Mutating a minibinder against archaeal uridylate kinase

The starting design is a 79-residue minibinder that lays the strands of its sheet against an archaeal uridylate kinase. Treat every structure and binding effect here as a computed prediction, with nothing measured.

Target: MKAVLKLGGSVFSAEGVDRDFLETVSSKIGEWARVHQIAVVVGGGKISREYGELGRKFTSDEDLLDTVGIMASRVNASLLLAALGDLAATEIPKSEEEFLNISEKNPGKVIVAGGFRPGQRTDAVSAEIAEVWGAEMVIKCTDVDYIYDKDPNKFEDAKKLESVSFEELKKLAGSEEHRANVSTIMDPVAAKILSEKGIKAAVVNGKDLENIGRILDGKEFKGTRVGF

Starting design: VDEFEAFVELVIYDLDDEEYYEEFLYYYENGSVSSYYDSEDFYYVQFSSPDEKNERLGIFYDKKTGEFEFYFYYDYDDR

Predicted complex (target, then binder):
């Protein structure tokens, strides 16, 4: 499978980077890369939040504050490169065009990215890479097992969603009752790109690495299927 | 000319839905831009609500059809 793996900041570095998780996830990515084509996008996590909050005390320039978050995500991307070693391309792409150039120069290597440009989130980066690279799927790794129809922390009757269309996801986000729950899972720009290009997404718990391996192998998996 | 300002002008002059136009003005005048995207196929702008910390108004403009799409949602990952 050709896939983009998005490691959310909440998974990769919520409270800083966990050494054991970094060892485990890099080992698994190395295994998967022997038979699959994999690009990895990482979020900024704790560094992005803390430095972004501090930066807001000095400026209201949103592009500058976004640049702080982009650099944080690239620090995390560089750390994953260190753990992957020779399995990864050493350059971190800063655009879709750079991604393609790096991919062409490094056949069979894992490509690791952070943010690209101010104003967009790393979900949108994942969707852009999937589009230009011709990936079959974006695998969004987050801190929940499923998308729910409403916030399971606030509503006892919240139901997990095993499968949704991009259109259904949009409708749920527009509802005031469900809004806070559904919207936090998929960035609207990412959803727009994937929907219009017919690229599937899976939303899964990023700590369950065996489950991610099942997705790559085309097997049954635990999580939400988006636009299948 | 700033692409963001060009998009705002498109909404102001081309949006004919009074309810969505009033929502746009409220977020534009009182909120802040939290995300934006400019591609070959569409523009997107997202505003943070001045009232509710994680509420967002997102607006797509389809460059081929000239149609607007509005997204009202919570951004749980605003951290």

On the binder's first strand, S35 and Y36 hydrogen-bond to the backbone of target G119, and Y37 lies against target E128, V189 and I193. Binder F42, Y44, F60 and Y73 cover the helical patch of target P188, V189 and K192. Salt bridges join binder E55 to target R179, binder E69 to target K170 and K192, and binder D75 to target R121. All mutations are in the binder, and the starting design is the first working design.

Trial 1 makes S35L+F42Y+E55I, which is predicted to weaken binding. L35 touches target G119 without serine's hydrogen bond, and I55 cannot keep the salt bridge to target R179. Y42 still rests on target K192, but the binder moves and its Y36 loses target D63 and P118. The lost polar contacts may explain the cost. The working design stays.

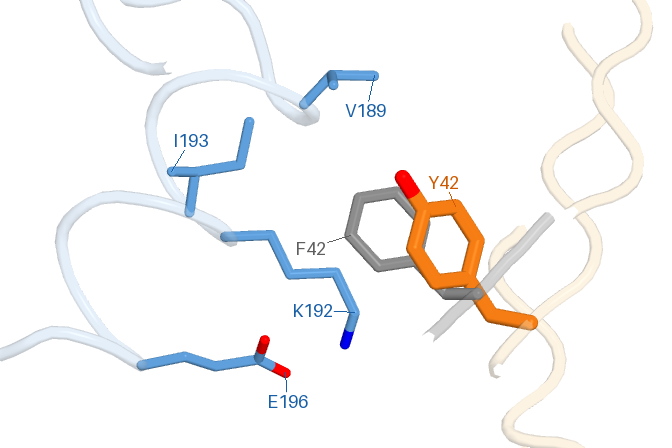
F42Y near target V189, K192, I193 and E196, with the old side chain gray, the new one orange and target residues blue. Only one of the repeated predictions is pictured each time, with dashes for its possible hydrogen bonds; the description keeps to bonds found in a majority of the models.

Trial 2 makes S39R+D77G, and predicted affinity is higher. Loop residue S39 had no steady partner, whereas arginine reaches target E131 for a salt bridge and lies against target I193. A long cationic side chain suits this mix of acid and hydrocarbon. Position 77 only grazes target R121 before and after, so R39 is the likelier contributor, though it is not tested alone. Both mutations enter the working design.

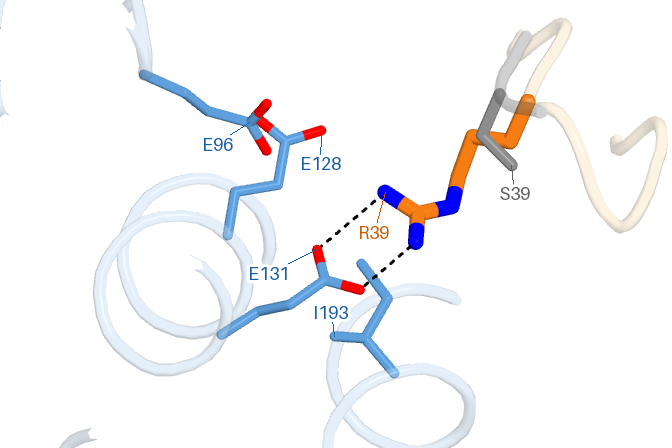
S39R with target E96, E128, E131 and I193.

Trial 3, E69K+Y73I+Y74L, has a strongly negative predicted effect. K69 reverses a charge that paired with target K170 and K192. In an altered pose, I73 meets target V182 instead of P188, L74 keeps target R179 but loses A180, and binder D75 parts from target R121. Placing a positive charge by the lysines is a plausible cause, as is removing the rings. None is kept.

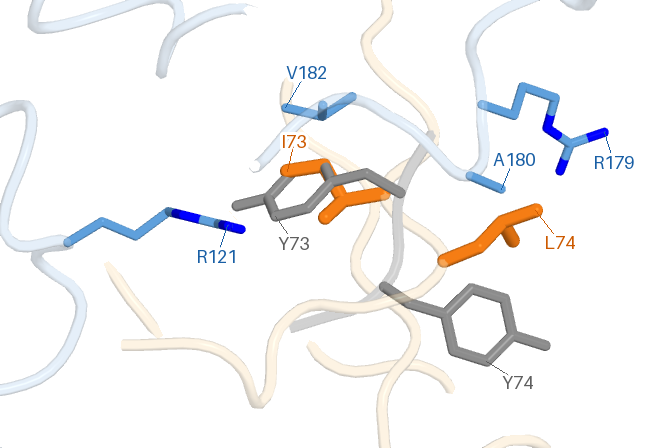
Y74L and Y73I with target R121, R179, A180 and V182, the old binder laid onto the new pose.

Trial 4 makes E23Q+S34T+Q46E and is predicted to strengthen binding. On the second strand, Q46 had no steady contact, and its acidic replacement forms a salt bridge with target R121. Binder Y73 also gains a hydrogen bond to that arginine. Q23 has no lasting partner and T34 only brushes the target, so the new pairing around R121 may account for the gain. All three join the working design.

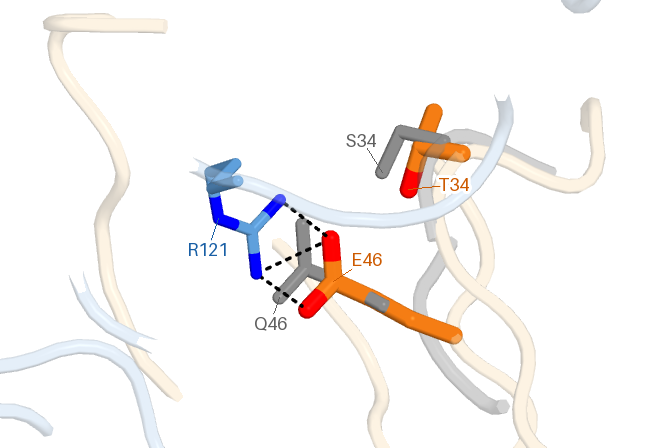
S34T and Q46E with target R121.

With Y37T+D41N in trial 5, predicted affinity is lower. Y37 spanned target R117, Q120 and V189, while the short threonine reaches only V189, and neighboring Y36 loses hydrogen bonds to the target loop. N41 removes a negative charge near target E131 and E196, which should help, so the missing ring is the more likely problem. The pair is dropped.

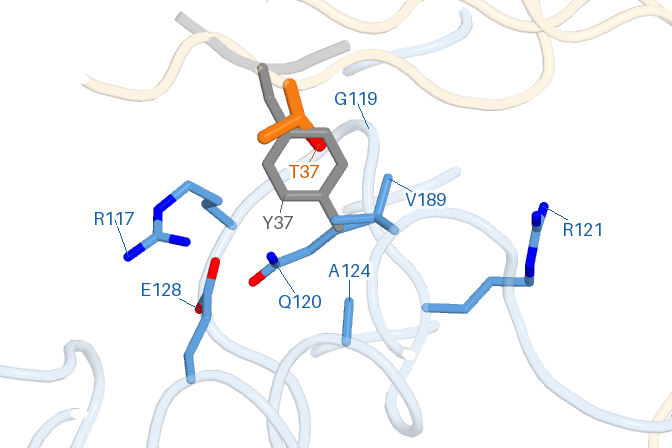
Y37T with target R117, Q120, E128 and V189.

Trial 6, E69D+R79N, leaves predicted binding about the same. The shorter acid at 69 still pairs with target K170. At the binder's C-terminus, N79 gives up a salt bridge to target D66 but also ends a like-charge approach to target R121, and these effects may cancel. The working design is unchanged.

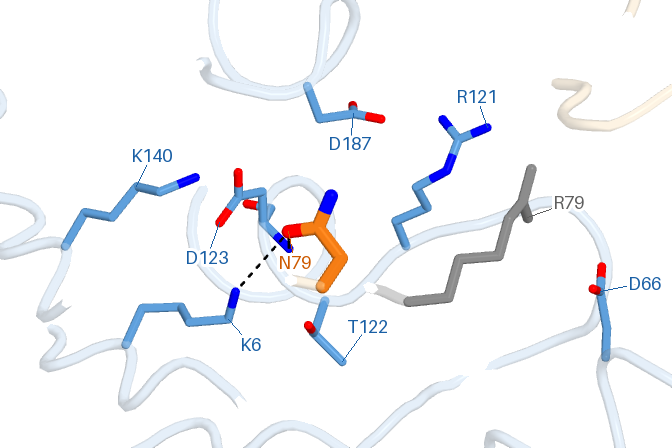
R79N with target K6, D66, R121 and T122.

For trial 7, F42Y+R79N, the predicted effect is negative. N79 now hydrogen-bonds to target G44, G45 and T122, yet Y42 keeps only target K192 and loses V189. Since R79N was tolerated in trial 6, suspicion falls on Y42, whose hydroxyl may fit poorly beside a hydrophobic patch. Neither mutation is retained.

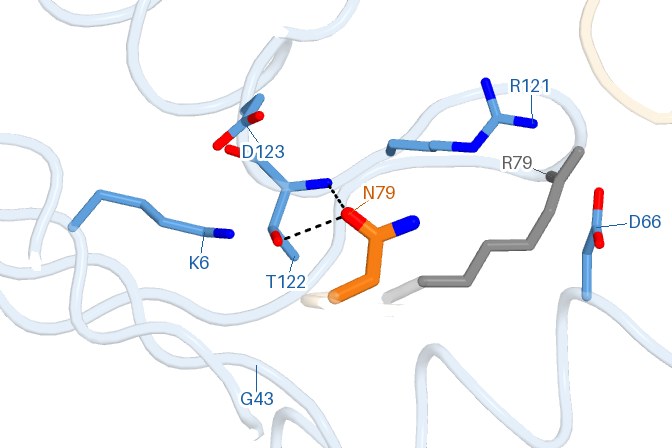
R79N with target G43, D66, R121 and T122.

Trial 8 makes V33M+F42L+E69T, and predicted affinity falls sharply. M33, like valine, only skims target E62. The smaller L42 loses target V189, uncharged T69 forfeits the salt bridge to target K170, and the binder sits differently. Either loss could matter, and the set is discarded.

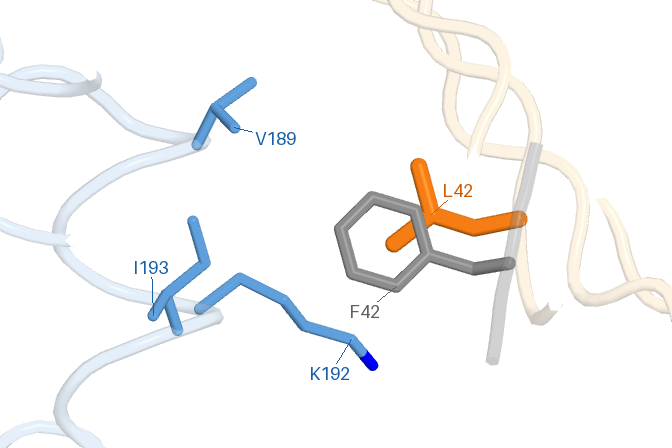
F42L with target V189, K192 and I193.

In trial 9, S32N+D78E has little predicted effect. Binder position 32 loses a faint contact with target E62, and position 78 trades glancing contacts with target G9 and S10 for one with R49. These loop residues seem peripheral, and the working design stands.

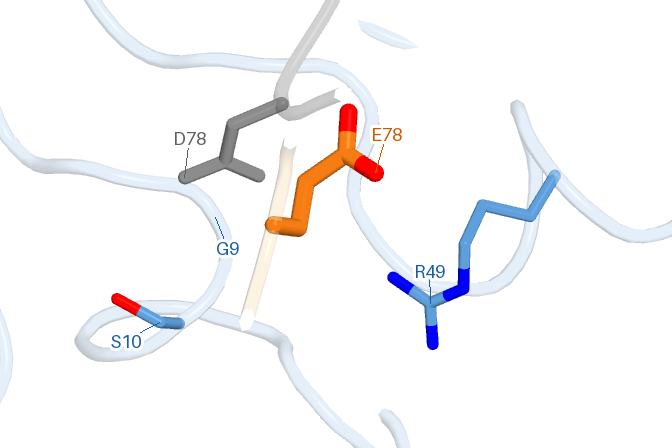
D78E with target G9, S10 and R49.

Trial 10, S35H+Y74S, is predicted to weaken binding greatly. H35 bonds to target R121 instead of the G119 backbone. Y74 had a backbone hydrogen bond with target A173 and leaned on target G174 and R179, but in the rearranged complex S74 touches target D151 instead. Disturbing both the first and fourth strands probably unseats the sheet. Neither is kept.

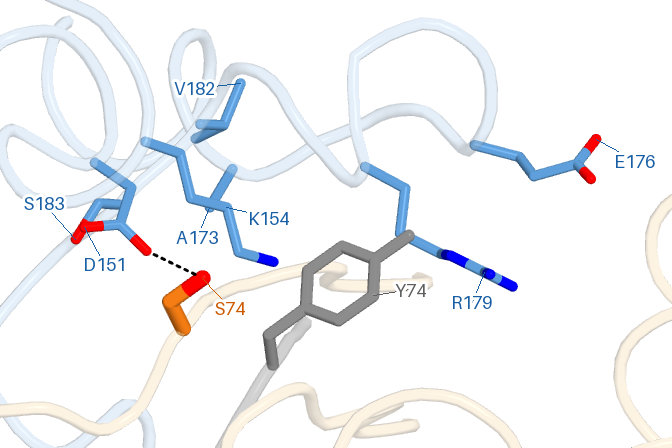
Y74S with target D151, A173 and R179.

For R39H+F42S+E46W in trial 11, predicted affinity is far lower. No reliable bound arrangement emerges, so the new contacts cannot be read. The mutations remove the side chains that paired with target E128, E131 and R121, along with the ring over target V189 and K192. Their separate costs are unknown, and all are rejected.

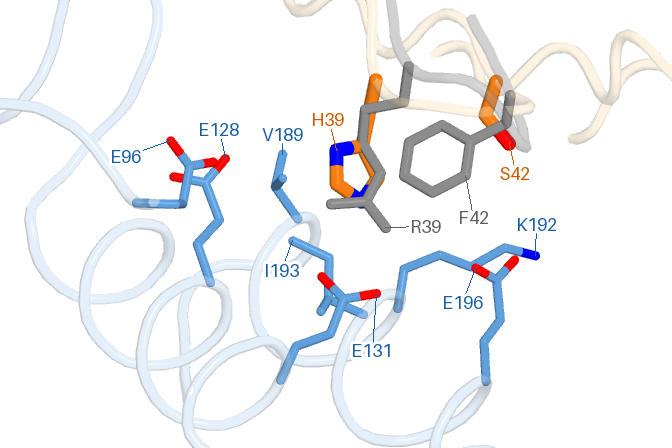
R39H and F42S with target E128, E131, V189, K192 and I193.

Trial 12 makes Y36F+R79Y, with essentially no change in predicted binding. F36 lacks the hydroxyl to bond with target D63 and retains only a backbone hydrogen bond to target R117. Y79 loses the bridge to target D66 but settles against target G69, Q120 and R121. The new packing may compensate, or Y36's contacts may matter less than they appear to. The working design stays.

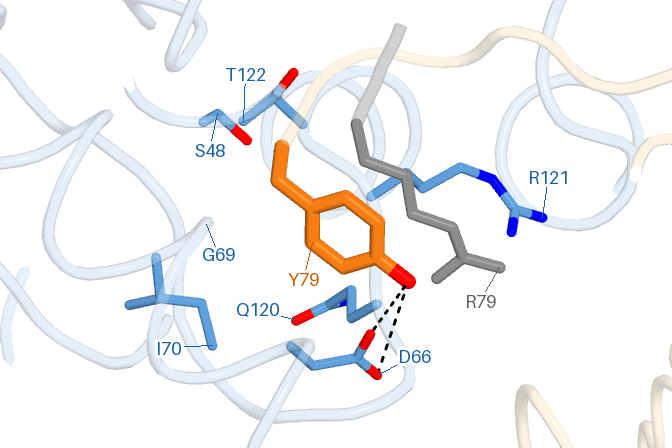
R79Y with target D66, G69, Q120 and R121.

Predicted affinity also holds about level in trial 13, E52D+Y73F+Y74L. The shorter D52 loses a salt bridge to target R179. F73 gives up the hydrogen bond to target R121 but keeps its ring against R121 and P188, while L74 still contacts target R179. Y74L being tolerated here suggests that trial 3 suffered more from E69K or Y73I. Nothing is carried forward.

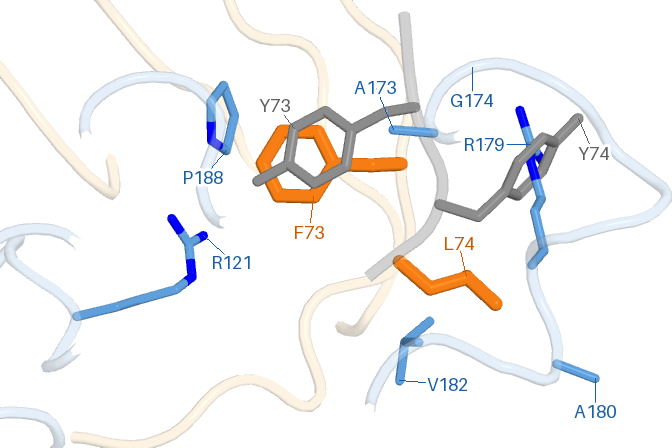
Y74L and Y73F with target R121, A173, R179 and P188.

Trial 14, Y36H+F60Y+Y71R, is predicted to be roughly neutral. H36 preserves hydrogen bonds to target D63 and G119. Y60 bonds to the backbone of target P188, and R71 to that of target K170 and G174. The binder repositions and its E69 loses the bridge to target K170, a loss the new bonds may offset. The working design remains.

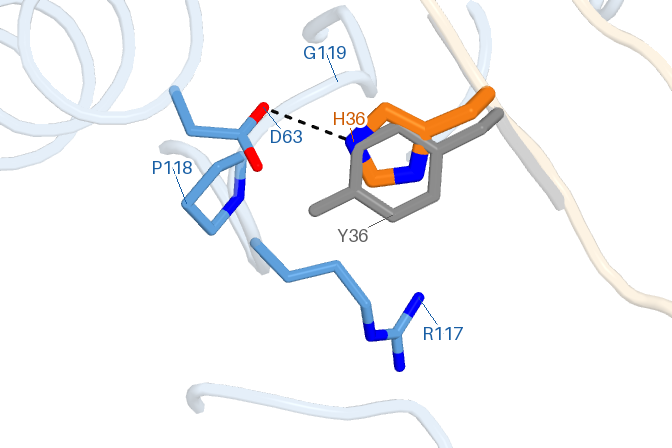
Y36H with target D63, R117, P118 and G119.

Trial 15 makes S35T+Y36N+Y37K, and the predicted effect is negative. T35 keeps the hydrogen bond to target G119, but N36 hardly reaches that loop. K37 gains a salt bridge to target E128, yet loses V189 and sits near the like-charged R117, while binder R39 loses its own bridge to E128. The new polar contacts apparently cannot replace the aromatic rings. The set is dropped.

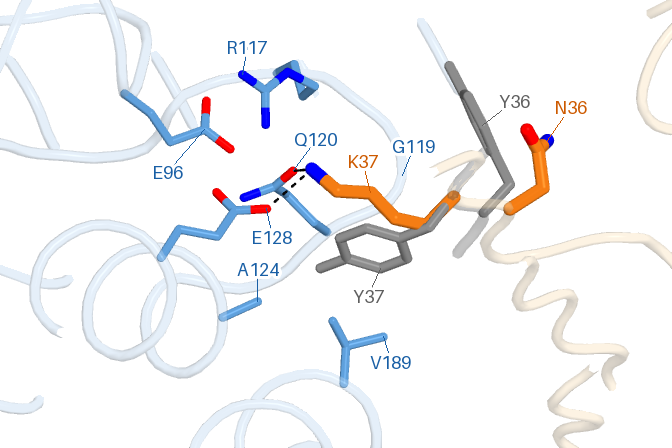
Y37K and Y36N with target R117, G119, Q120, E128 and V189.

S35K+D78E in trial 16 is predicted to weaken binding. K35 loses the hydrogen bond to target G119 and brings a positive charge close to target R121, while binder Y36 lets go of target D63. E78 gains bonds to the backbone of target G9 and S10 and was tolerated in trial 9, so the lysine is the likelier liability. Neither is adopted.

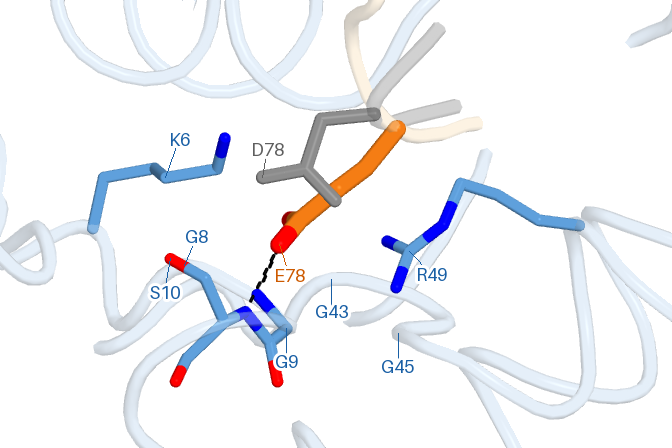
D78E with target G8, G9, S10 and R49.

In trial 17, V33K+Y73A+Y74F gives lower predicted affinity. Position 33 stays marginal beside target E62. Alanine at 73 loses target R121, A173 and P188, and the pose changes, with the backbone of F74 bonding to target V182 and T184 instead of A173. Because phenylalanine at 73 was tolerated, the absent ring is a reasonable suspect. The working design is retained.

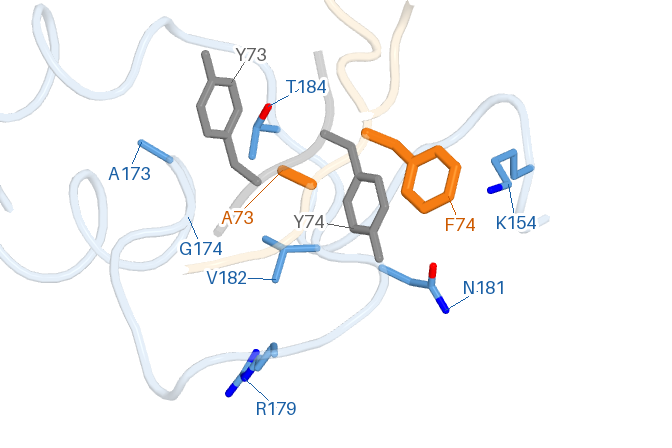
Y74F and Y73A with target A173, R179, V182 and T184.

Trial 18 makes Y37H+E69L+F72Y, and its predicted effect is negative. H37 keeps target V189 but loses R117 and Q120. L69 touches target K170 without pairing with its charge. Y72 gains a backbone hydrogen bond with target A173 and contact with target R179, evidently too little to compensate. These mutations are left out.

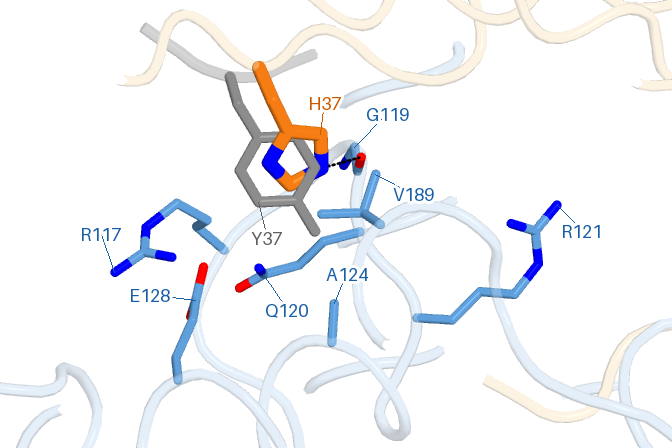
Y37H with target R117, Q120, E128 and V189.

The best design overall is the one from trial 4, carrying E23Q+S34T+S39R+Q46E+D77G. Its predicted affinity is much higher than that of the starting design, and its interface is modeled with confidence.

Final design: VDEFEAFVELVIYDLDDEEYYEQFLYYYENGSVTSYYDREDFYYVEFSSPDEKNERLGIFYDKKTGEFEFYFYYDYGDR

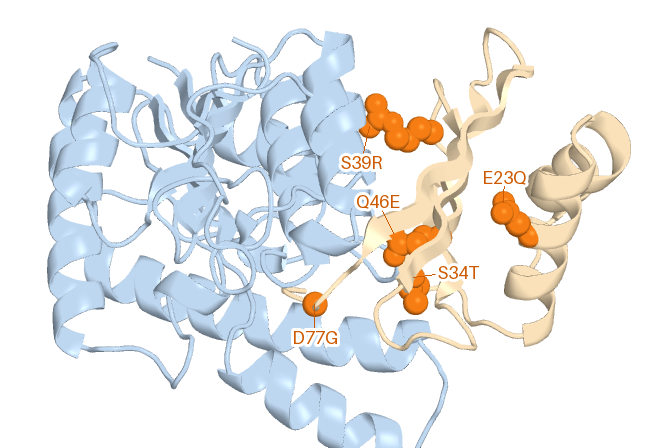
The whole final complex, with the target pale blue, the binder pale orange and side chains that differ from the start as orange spheres.

The predictions favor an aromatic sheet face bordered by complementary charges, though mutations were always tested in groups and single-position preferences are inferred. On the binder, they favor phenylalanine at 42 over target V189 and K192, tyrosine at 37 across target R117, Q120 and V189, and an aromatic ring at 73 by target P188. Serine at 35 and a ring at 36 suit the target's G119 loop. The preferred charges are arginine at 39 for target E128 and E131, glutamate at 46 for target R121, and an acid at 69 for target K170. Binder positions 78 and 79 appear more forgiving, and 74 can take leucine. The predictions argue against shrinking the rings at 37, 42 and 73, adding a hydroxyl at 42, putting bulky side chains at 35, and placing lysine at 35 or 69, where the target is already positive.